The target was a phytocyanin domain-containing protein from Betulaceae.

Target sequence: MAMQITLLILMLAMPLAYGAQHTVGGTNGWTTGQDYATWAAGEKFVVGDTLLFNYDSSHKVDVVSQADYTACNTAKPTTSYQNGPTTVNLTTAGSMYFICPTSGHCAGGMKLEGPCLHSWARQEAVLHIFT

Starting nanobody, numbered sequentially along its chain: QVQLQESGGGLVQAGGSLRLSCAASGSISSFNIVGWYRQAPGKLRELVAAIYKDGMLDYADSVKGRFTISRDNAKNTVYLQMNSLKAEDTAVYYCNAGRDRGGRFFSYWGQGTQVTVSS

Here is the predicted structure of the unmutated complex.
Amino acid sequence: MAMQITLLILMLAMPLAYGAQHTVGGTNGWTTGQDYATWAAGEKFVVGDTLLFNYDSSHKVDVVSQADYTACNTAKPTTSYQNGPTTVNLTTAGSMYFICPTSGHCAGGMKLEGPCLHSWARQEAVLHIFT
Amino acid sequence: QVQLQESGGGLVQAGGSLRLSCAASGSISSFNIVGWYRQAPGKLRELVAAIYKDGMLDYADSVKGRFTISRDNAKNTVYLQMNSLKAEDTAVYYCNAGRDRGGRFFSYWGQGTQVTVSS
Repeated sequence: MAMQITLLILMLAMPLAYGAQHTVGGTNGWTTGQDYATWAAGEKFVVGDTLLFNYDSSHKVDVVSQADYTACNTAKPTTSYQNGPTTVNLTTAGSMYFICPTSGHCAGGMKLEGPCLHSWARQEAVLHIFT
Repeated sequence: QVQLQESGGGLVQAGGSLRLSCAASGSISSFNIVGWYRQAPGKLRELVAAIYKDGMLDYADSVKGRFTISRDNAKNTVYLQMNSLKAEDTAVYYCNAGRDRGGRFFSYWGQGTQVTVSS
């Protein structure tokens, strides 16, 4: 009785797995000259996580297609953010693509691909703890 | 692989001038961006000045009219002339050269040179 109640209380009090916040570029933030592909390779993006973009008023965060990301085409963003900081919720598995549309900035390094894993990748980690 | 070496930093009185140099071990003319960035303690790294591949220049608002970026492609060197220095210009200054190849950006940084502006 007491041991089963204690185990139930521990399971009920166990914190829910929360999404991680990824600070884009770390202490360097969202700026030109940064290799965001290398930064991103050190991260694990999962549905439920957030991206934090820290930047000054010379920059924006545009969500773009893969083709526009590769070409640095600024003409047709899906979503555009300005007046940082910007927090983007990762709601869908698959790759997301971000650029700065300020002239010269995307080709100057302000581009990010973030491959986002399904939410069950986080749930697998939680289940592993119980087994 | 390009190596970058900054020089010319130091201690200078407010209102004074410094000239930073960045020597590259390879050609800088093919890069999408060459420039200077700075980072003060507790702040984000910010662009100070850049030269883009098409020759366009970009300056942070806080340095316009006081700083001048230039390059000498024959010497593979980038310069930053800093005039009318203020205490707020105190930072580590980094040289950068980068290029986008096949959609991936490759970036090369110097080790940084300290600029300290005293009152």

Every structure and binding outcome described here was predicted by computer, and none was measured.

## Variant 1: Tyr52 and Asp58

The first variant combined p.Tyr52Trp and p.Asp58Ser in the nanobody's CDR2 loop. Tyr52 had rested against target Gly104 and His105, and both original residues had hydrogen-bonded to that histidine. Predicted binding was far weaker than for the starting design, which remained the running best. No reliable binding position emerged, perhaps because the larger ring and shorter serine could not preserve the bonds to histidine.

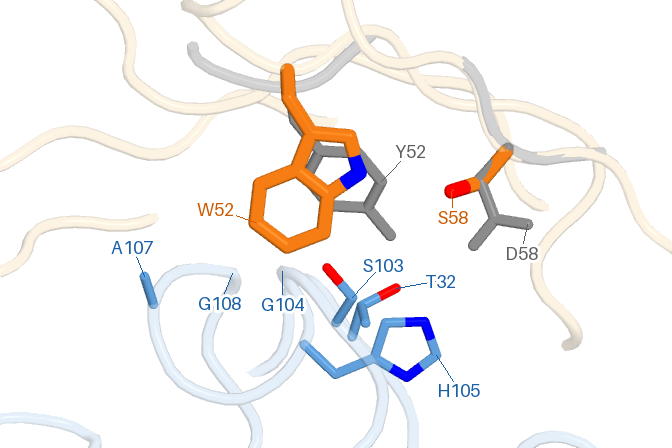
Changes p.Tyr52Trp and p.Asp58Ser overlaid on the earlier pose near target Gly104 and His105, with old side chains gray, new ones orange and target residues blue. Here and below, any dashes link polar atoms that lie close in one sampled model; a bond that most other predictions lack is treated as absent in the text.

## Variant 2: Asn32 and Tyr52

Next, p.Asn32Tyr enlarged a CDR1 residue touching target Ala107, while p.Tyr52Asn removed the ring beside target Gly104 and His105. The pair was predicted to impair binding severely. The nanobody could not be placed with confidence; crowding at one site or lost packing at the other may have been responsible.

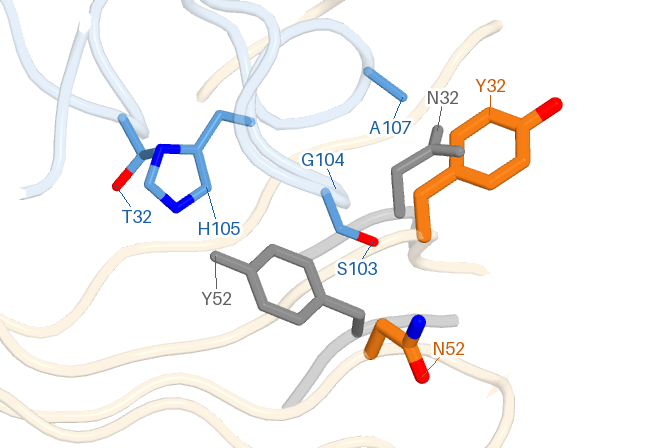
Changes p.Asn32Tyr and p.Tyr52Asn on the earlier pose, near target His105 and Ala107.

## Variant 3: Asn32 and Tyr52 again

The same neighbors of target Ala107 and His105 received p.Asn32Gln and p.Tyr52Pro. Predicted affinity was much lower. Glutamine still touched target Ala107 and proline reached target Gly104, but tyrosine's histidine contacts were gone. Binder Met56 also lost target Ser103, and CDR3 lost its bonds to target Lys111, suggesting a disturbance across the interface.

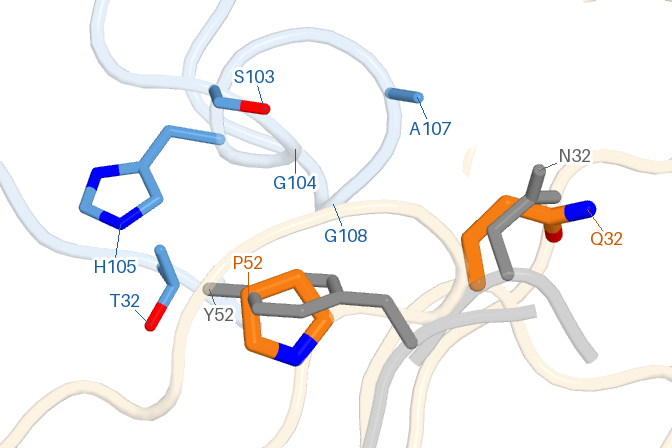
Changes p.Asn32Gln and p.Tyr52Pro beside target Gly104, His105 and Ala107.

## Variant 4: Asp100 and Gly103

In CDR3, p.Asp100Gly and p.Gly103Val altered residues that had held target Lys111, through a salt bridge and a backbone hydrogen bond respectively. They were expected to reduce affinity sharply. The modelled complex was uncertain, but glycine offers lysine no opposite charge, and valine may have restricted the loop's backbone.

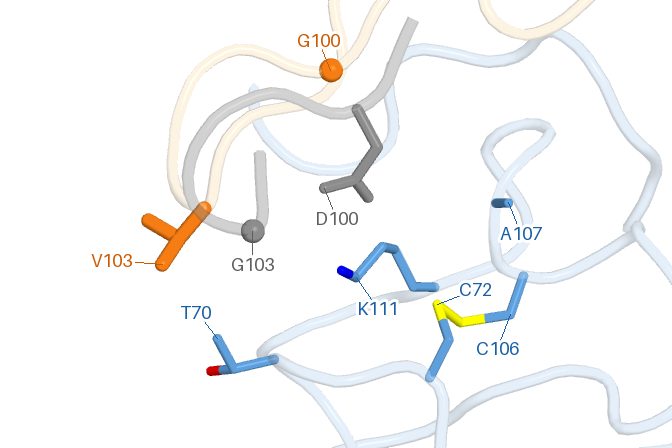
Changes p.Asp100Gly and p.Gly103Val near target Thr70 and Lys111.

## Variant 5: Asn96 and Gly103

This variant carried p.Asn96Lys, at a residue grazing target Gly33, and p.Gly103Glu, at the glycine bonded to target Lys111. Predicted binding was much weaker, with no dependable pose. Possibly the long, charged side chains were hard to accommodate where smaller, neutral residues had sat.

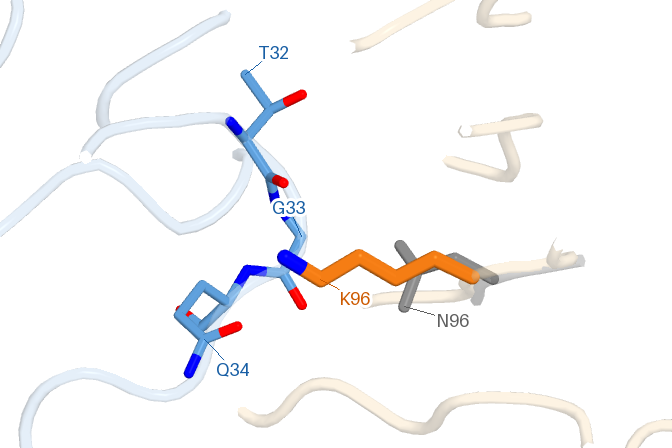
Change p.Asn96Lys on the earlier pose, beside target Thr32, Gly33 and Gln34.

## Variant 6: Ile33 and Asp100

Here p.Ile33Leu reshaped a side chain lying against target Gly108, and p.Asp100Thr replaced the salt-bridge partner of target Lys111. The result was far lower predicted affinity. Leucine kept the existing contact and added target Thr32, whereas threonine only brushed target Ala107 and Lys111. The missing salt bridge seemed the likelier cause, although neither change was tested alone.

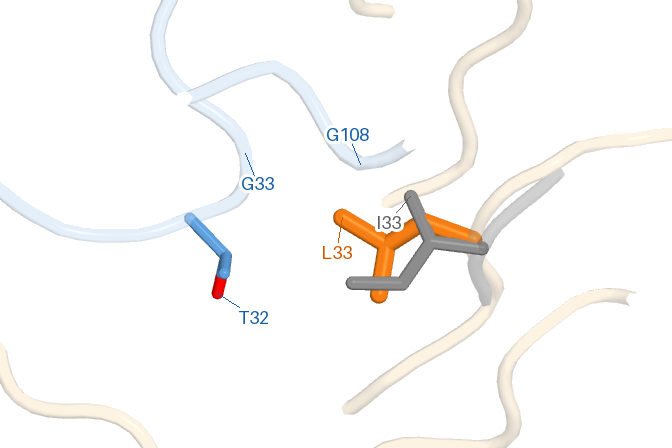
Change p.Ile33Leu near target Thr32 and Gly108.

## Variant 7: Asp58 and Asn96

Changes p.Asp58Ile and p.Asn96Gln affected a hydrogen bond to target His105 and a faint contact with target Gly33. Together they were predicted to impair binding greatly, and no trustworthy arrangement was found. Isoleucine's side chain cannot hydrogen-bond to histidine, which may have contributed.

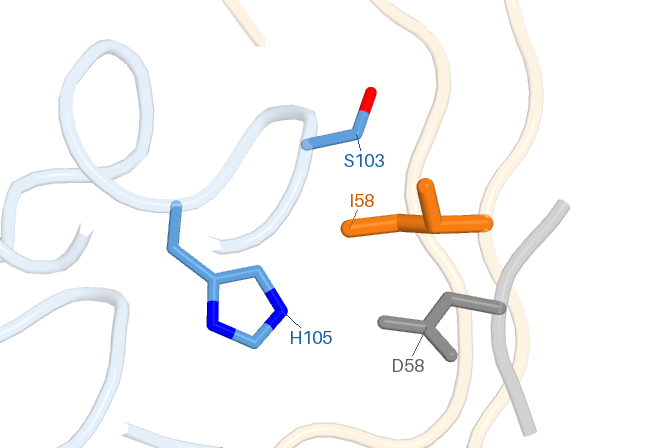
Change p.Asp58Ile beside target Ser103 and His105.

## Variant 8: Met56 and Phe105

Changes p.Met56Asp and p.Phe105Arg put charges at hydrophobic positions. Methionine had touched target Ser103, while phenylalanine had nestled among target Gly33, Gln34, Ala107, Gly108 and Gly109. Predicted affinity was much lower, and the pose was unresolved. A glycine-rich surface exposes flat stretches of backbone, which plausibly suited the ring better than a flexible, charged arginine.

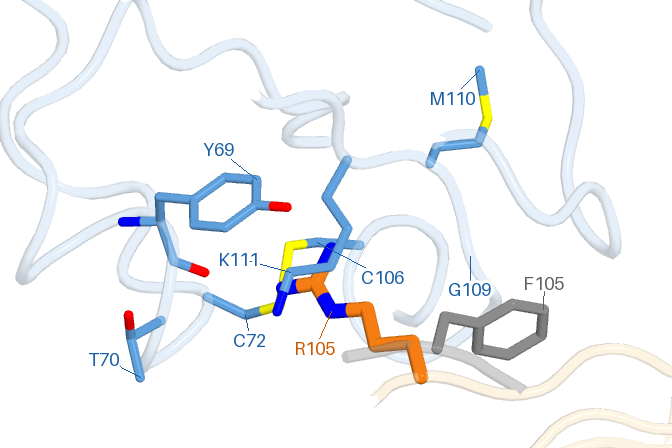
Change p.Phe105Arg on the earlier pose, near target Tyr69, Gly109 and Lys111.

## Variant 9: Asp54 and Met56

Back in CDR2, p.Asp54Asn neutralized a residue with no consistent target contact, and p.Met56Leu replaced the neighbor of target Ser103. The pair was predicted to improve binding, and both were carried forward in the new running best. Asn54 and Leu56 each only grazed target Ser103, so the contacts did not explain the gain.

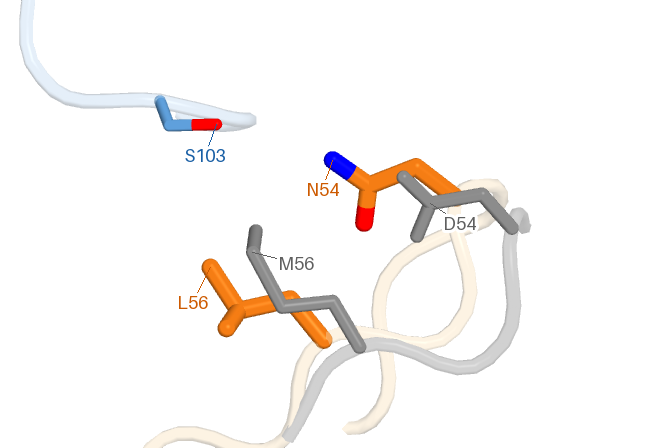
Changes p.Asp54Asn and p.Met56Leu beside target Ser103.

## Variant 10: Asp100 and Gly103 again

With p.Asp100Ser and p.Gly103Asp, a negative charge moved between the binder positions that held target Lys111. Predicted binding was far weaker than for the new running best. Ser100 made no lasting contact, Asp103 lay against target Thr70, and binder Phe105 lost target Ala107. A nearby acid apparently could not substitute for one positioned to meet the lysine.

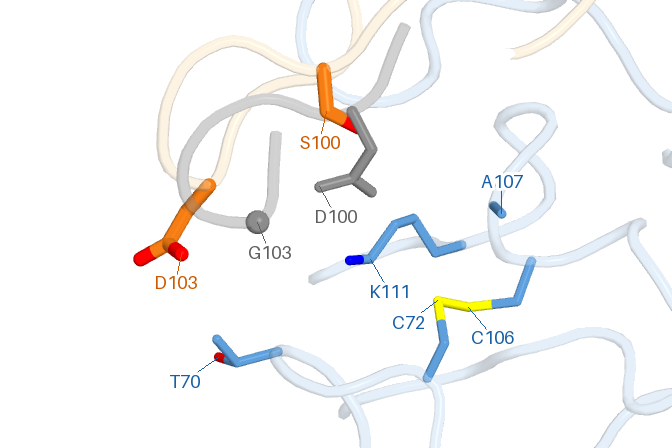
Changes p.Asp100Ser and p.Gly103Asp near target Thr70, Ala107 and Lys111.

## Variant 11: Asn32 and Arg104

This variant paired p.Asn32Tyr, beside target Ala107, with p.Arg104Tyr. The arginine had formed a salt bridge with target Asp35, leaned on target Ala37 and hydrogen-bonded to target Thr38. The changes were expected to reduce affinity greatly, and gave no convincing complex. Losing the charge pair could have mattered, as could the bulk at binder position 32.

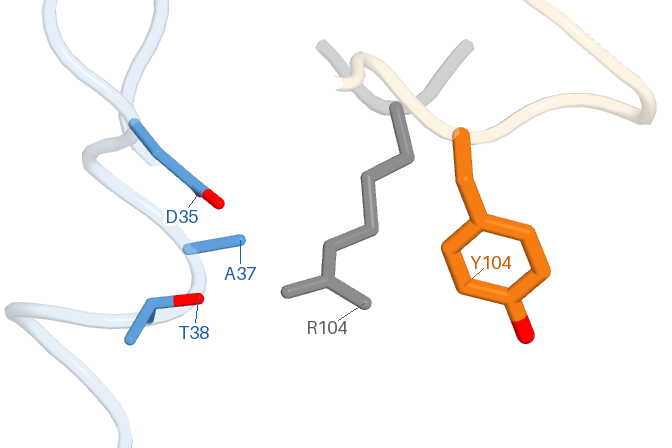
Change p.Arg104Tyr on the earlier pose, beside target Asp35, Ala37 and Thr38.

## Variant 12: Phe31 and Asp58

Next came p.Phe31Met, at a residue without a stable target contact, and p.Asp58Glu, at an aspartate that by now only skimmed target His105. Predicted affinity was higher, and this became the running best. Glu58 hydrogen-bonded to the histidine, while Met31 had no steady partner. In CDR3, the backbone bond to target Lys111 passed from binder Gly103 to Gly102, and the Gly103 backbone bonded to target Tyr69. Glutamate's extra reach may have helped, though its effect was not isolated.

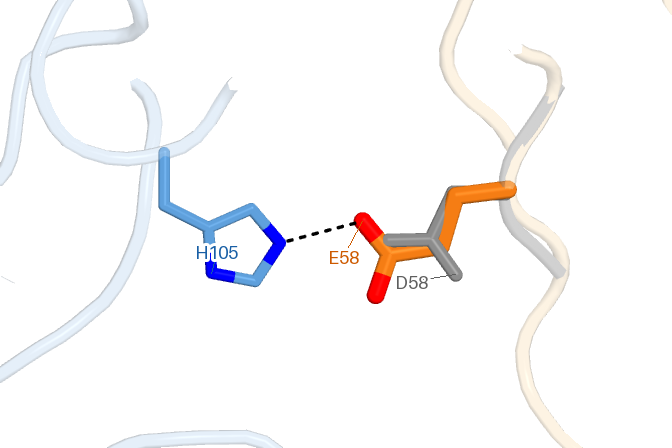
Change p.Asp58Glu beside target His105.

## Variant 13: Asn96 and Ser107

Changes p.Asn96Ser and p.Ser107Asp both lay near target Gly33, which the asparagine had touched lightly and whose backbone the serine had hydrogen-bonded. Predicted binding was much weaker, leaving the nanobody's placement in doubt. Aspartate lacks serine's hydrogen-bond-donating hydroxyl and may have been a poor partner for that backbone.

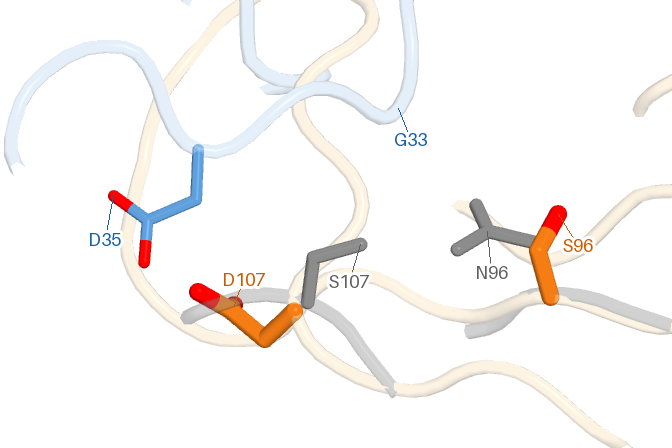
Changes p.Asn96Ser and p.Ser107Asp on the earlier pose, near target Gly33 and Asp35.

## Variant 14: Ile33 and Leu56

Here p.Ile33Val and p.Leu56Gly trimmed side chains that, in the running best, sat against target Gly108 and Ser103 respectively. They were expected to reduce affinity. Valine retained its contact, but glycine did not. Binder Tyr52 lost its packing and hydrogen bond with target His105, although Glu58 gained packing there. Leucine may have helped keep CDR2 seated.

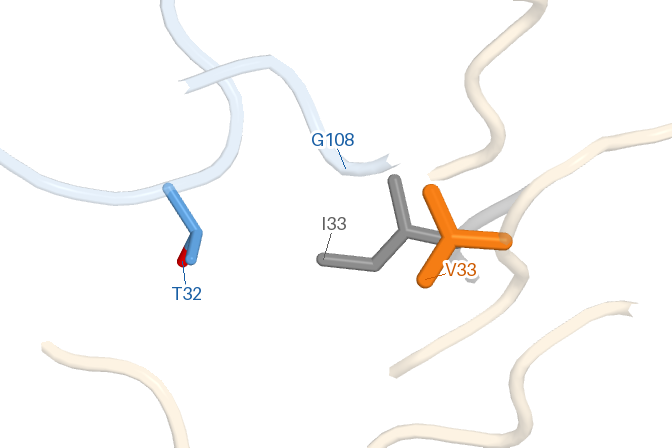
Change p.Ile33Val near target Thr32 and Gly108.

## Variant 15: Ile33 and Phe105

Change p.Ile33Val, next to target Gly108, returned alongside p.Phe105Leu, which replaced the ring covering the target's glycine-rich patch. Predicted affinity was far lower, and no pose was reliable. Because valine had kept its contact in the previous variant, suspicion fell on leucine, which is hydrophobic but lacks a broad, flat face.

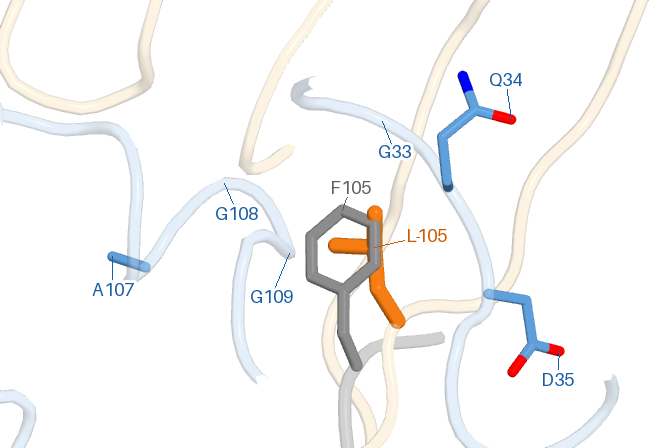
Change p.Phe105Leu among target Gly33, Gln34, Gly108 and Gly109.

## Variant 16: Asn32 and Gly103

Changes p.Asn32Ile and p.Gly103Ile replaced the asparagine against target Ala107 and the glycine whose backbone bonded to target Tyr69. This combination was predicted to impair binding severely. Its contacts could not be read with confidence, but the loop may have needed glycine's small size or backbone freedom.

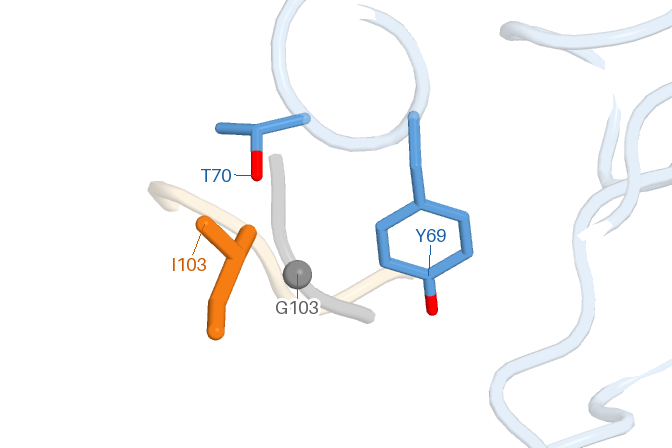
Change p.Gly103Ile on the earlier pose, beside target Tyr69 and Thr70.

## Variant 17: Met31 and Asp100

The reversion p.Met31Phe, at a position with no steady target partner, accompanied p.Asp100Thr, at the aspartate touching target Ala107 and paired with target Lys111. Predicted binding was much weaker. Phe31 found no lasting contact, and Thr100 merely grazed the alanine. The salt bridge vanished, as did CDR3's backbone bonds to target Lys111 and Tyr69 and binder Phe105's contact with target Ala107. This suggested that Asp100 had helped anchor the loop.

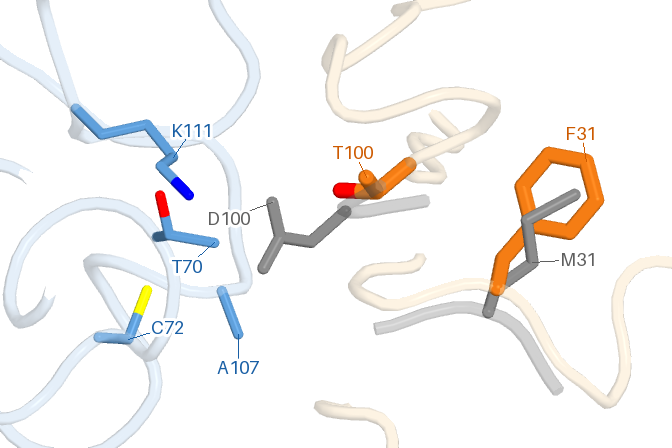
Changes p.Met31Phe and p.Asp100Thr, with target Thr70, Ala107 and Lys111.

## What the predictions favored

The overall best was variant 12, carrying p.Phe31Met, p.Asp54Asn, p.Met56Leu and p.Asp58Glu. Its predicted binding was far stronger than the starting design's, and its interface was modelled with confidence.

Final sequence: QVQLQESGGGLVQAGGSLRLSCAASGSISSMNIVGWYRQAPGKLRELVAAIYKNGLLEYADSVKGRFTISRDNAKNTVYLQMNSLKAEDTAVYYCNAGRDRGGRFFSYWGQGTQVTVSS

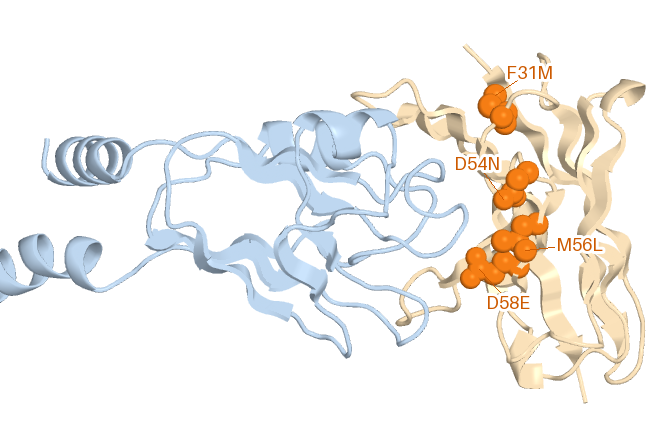
The final complex, with the target pale blue, the binder pale orange and side chains differing from the start as orange spheres.

In the binder's CDR3, the predictions favored an acid at 100 facing target Lys111, arginine at 104 facing target Asp35, and an aromatic ring at 105 over the glycine-rich patch. Glycines at binder positions 102 and 103 supplied backbone bonds, and binder Ser107 offered a small hydroxyl to the backbone of target Gly33.

In CDR2, they favored Tyr52 and Glu58 hydrogen-bonding to target His105, with hydrophobic Leu56 against target Ser103. In CDR1, the modestly sized Asn32 and Ile33 covered target Ala107 and Gly108. Framework residues Tyr37, Leu44 and Arg45 met target Thr32, Thr27 and Gln34 respectively, but were never varied.

Because changes came in pairs, these individual preferences remained inferences. The predictions argued against removing the CDR3 salt bridges, replacing binder Tyr52 or Phe105, or giving binder Gly103 a side chain. Gains in predicted affinity came from mostly conservative changes around that core.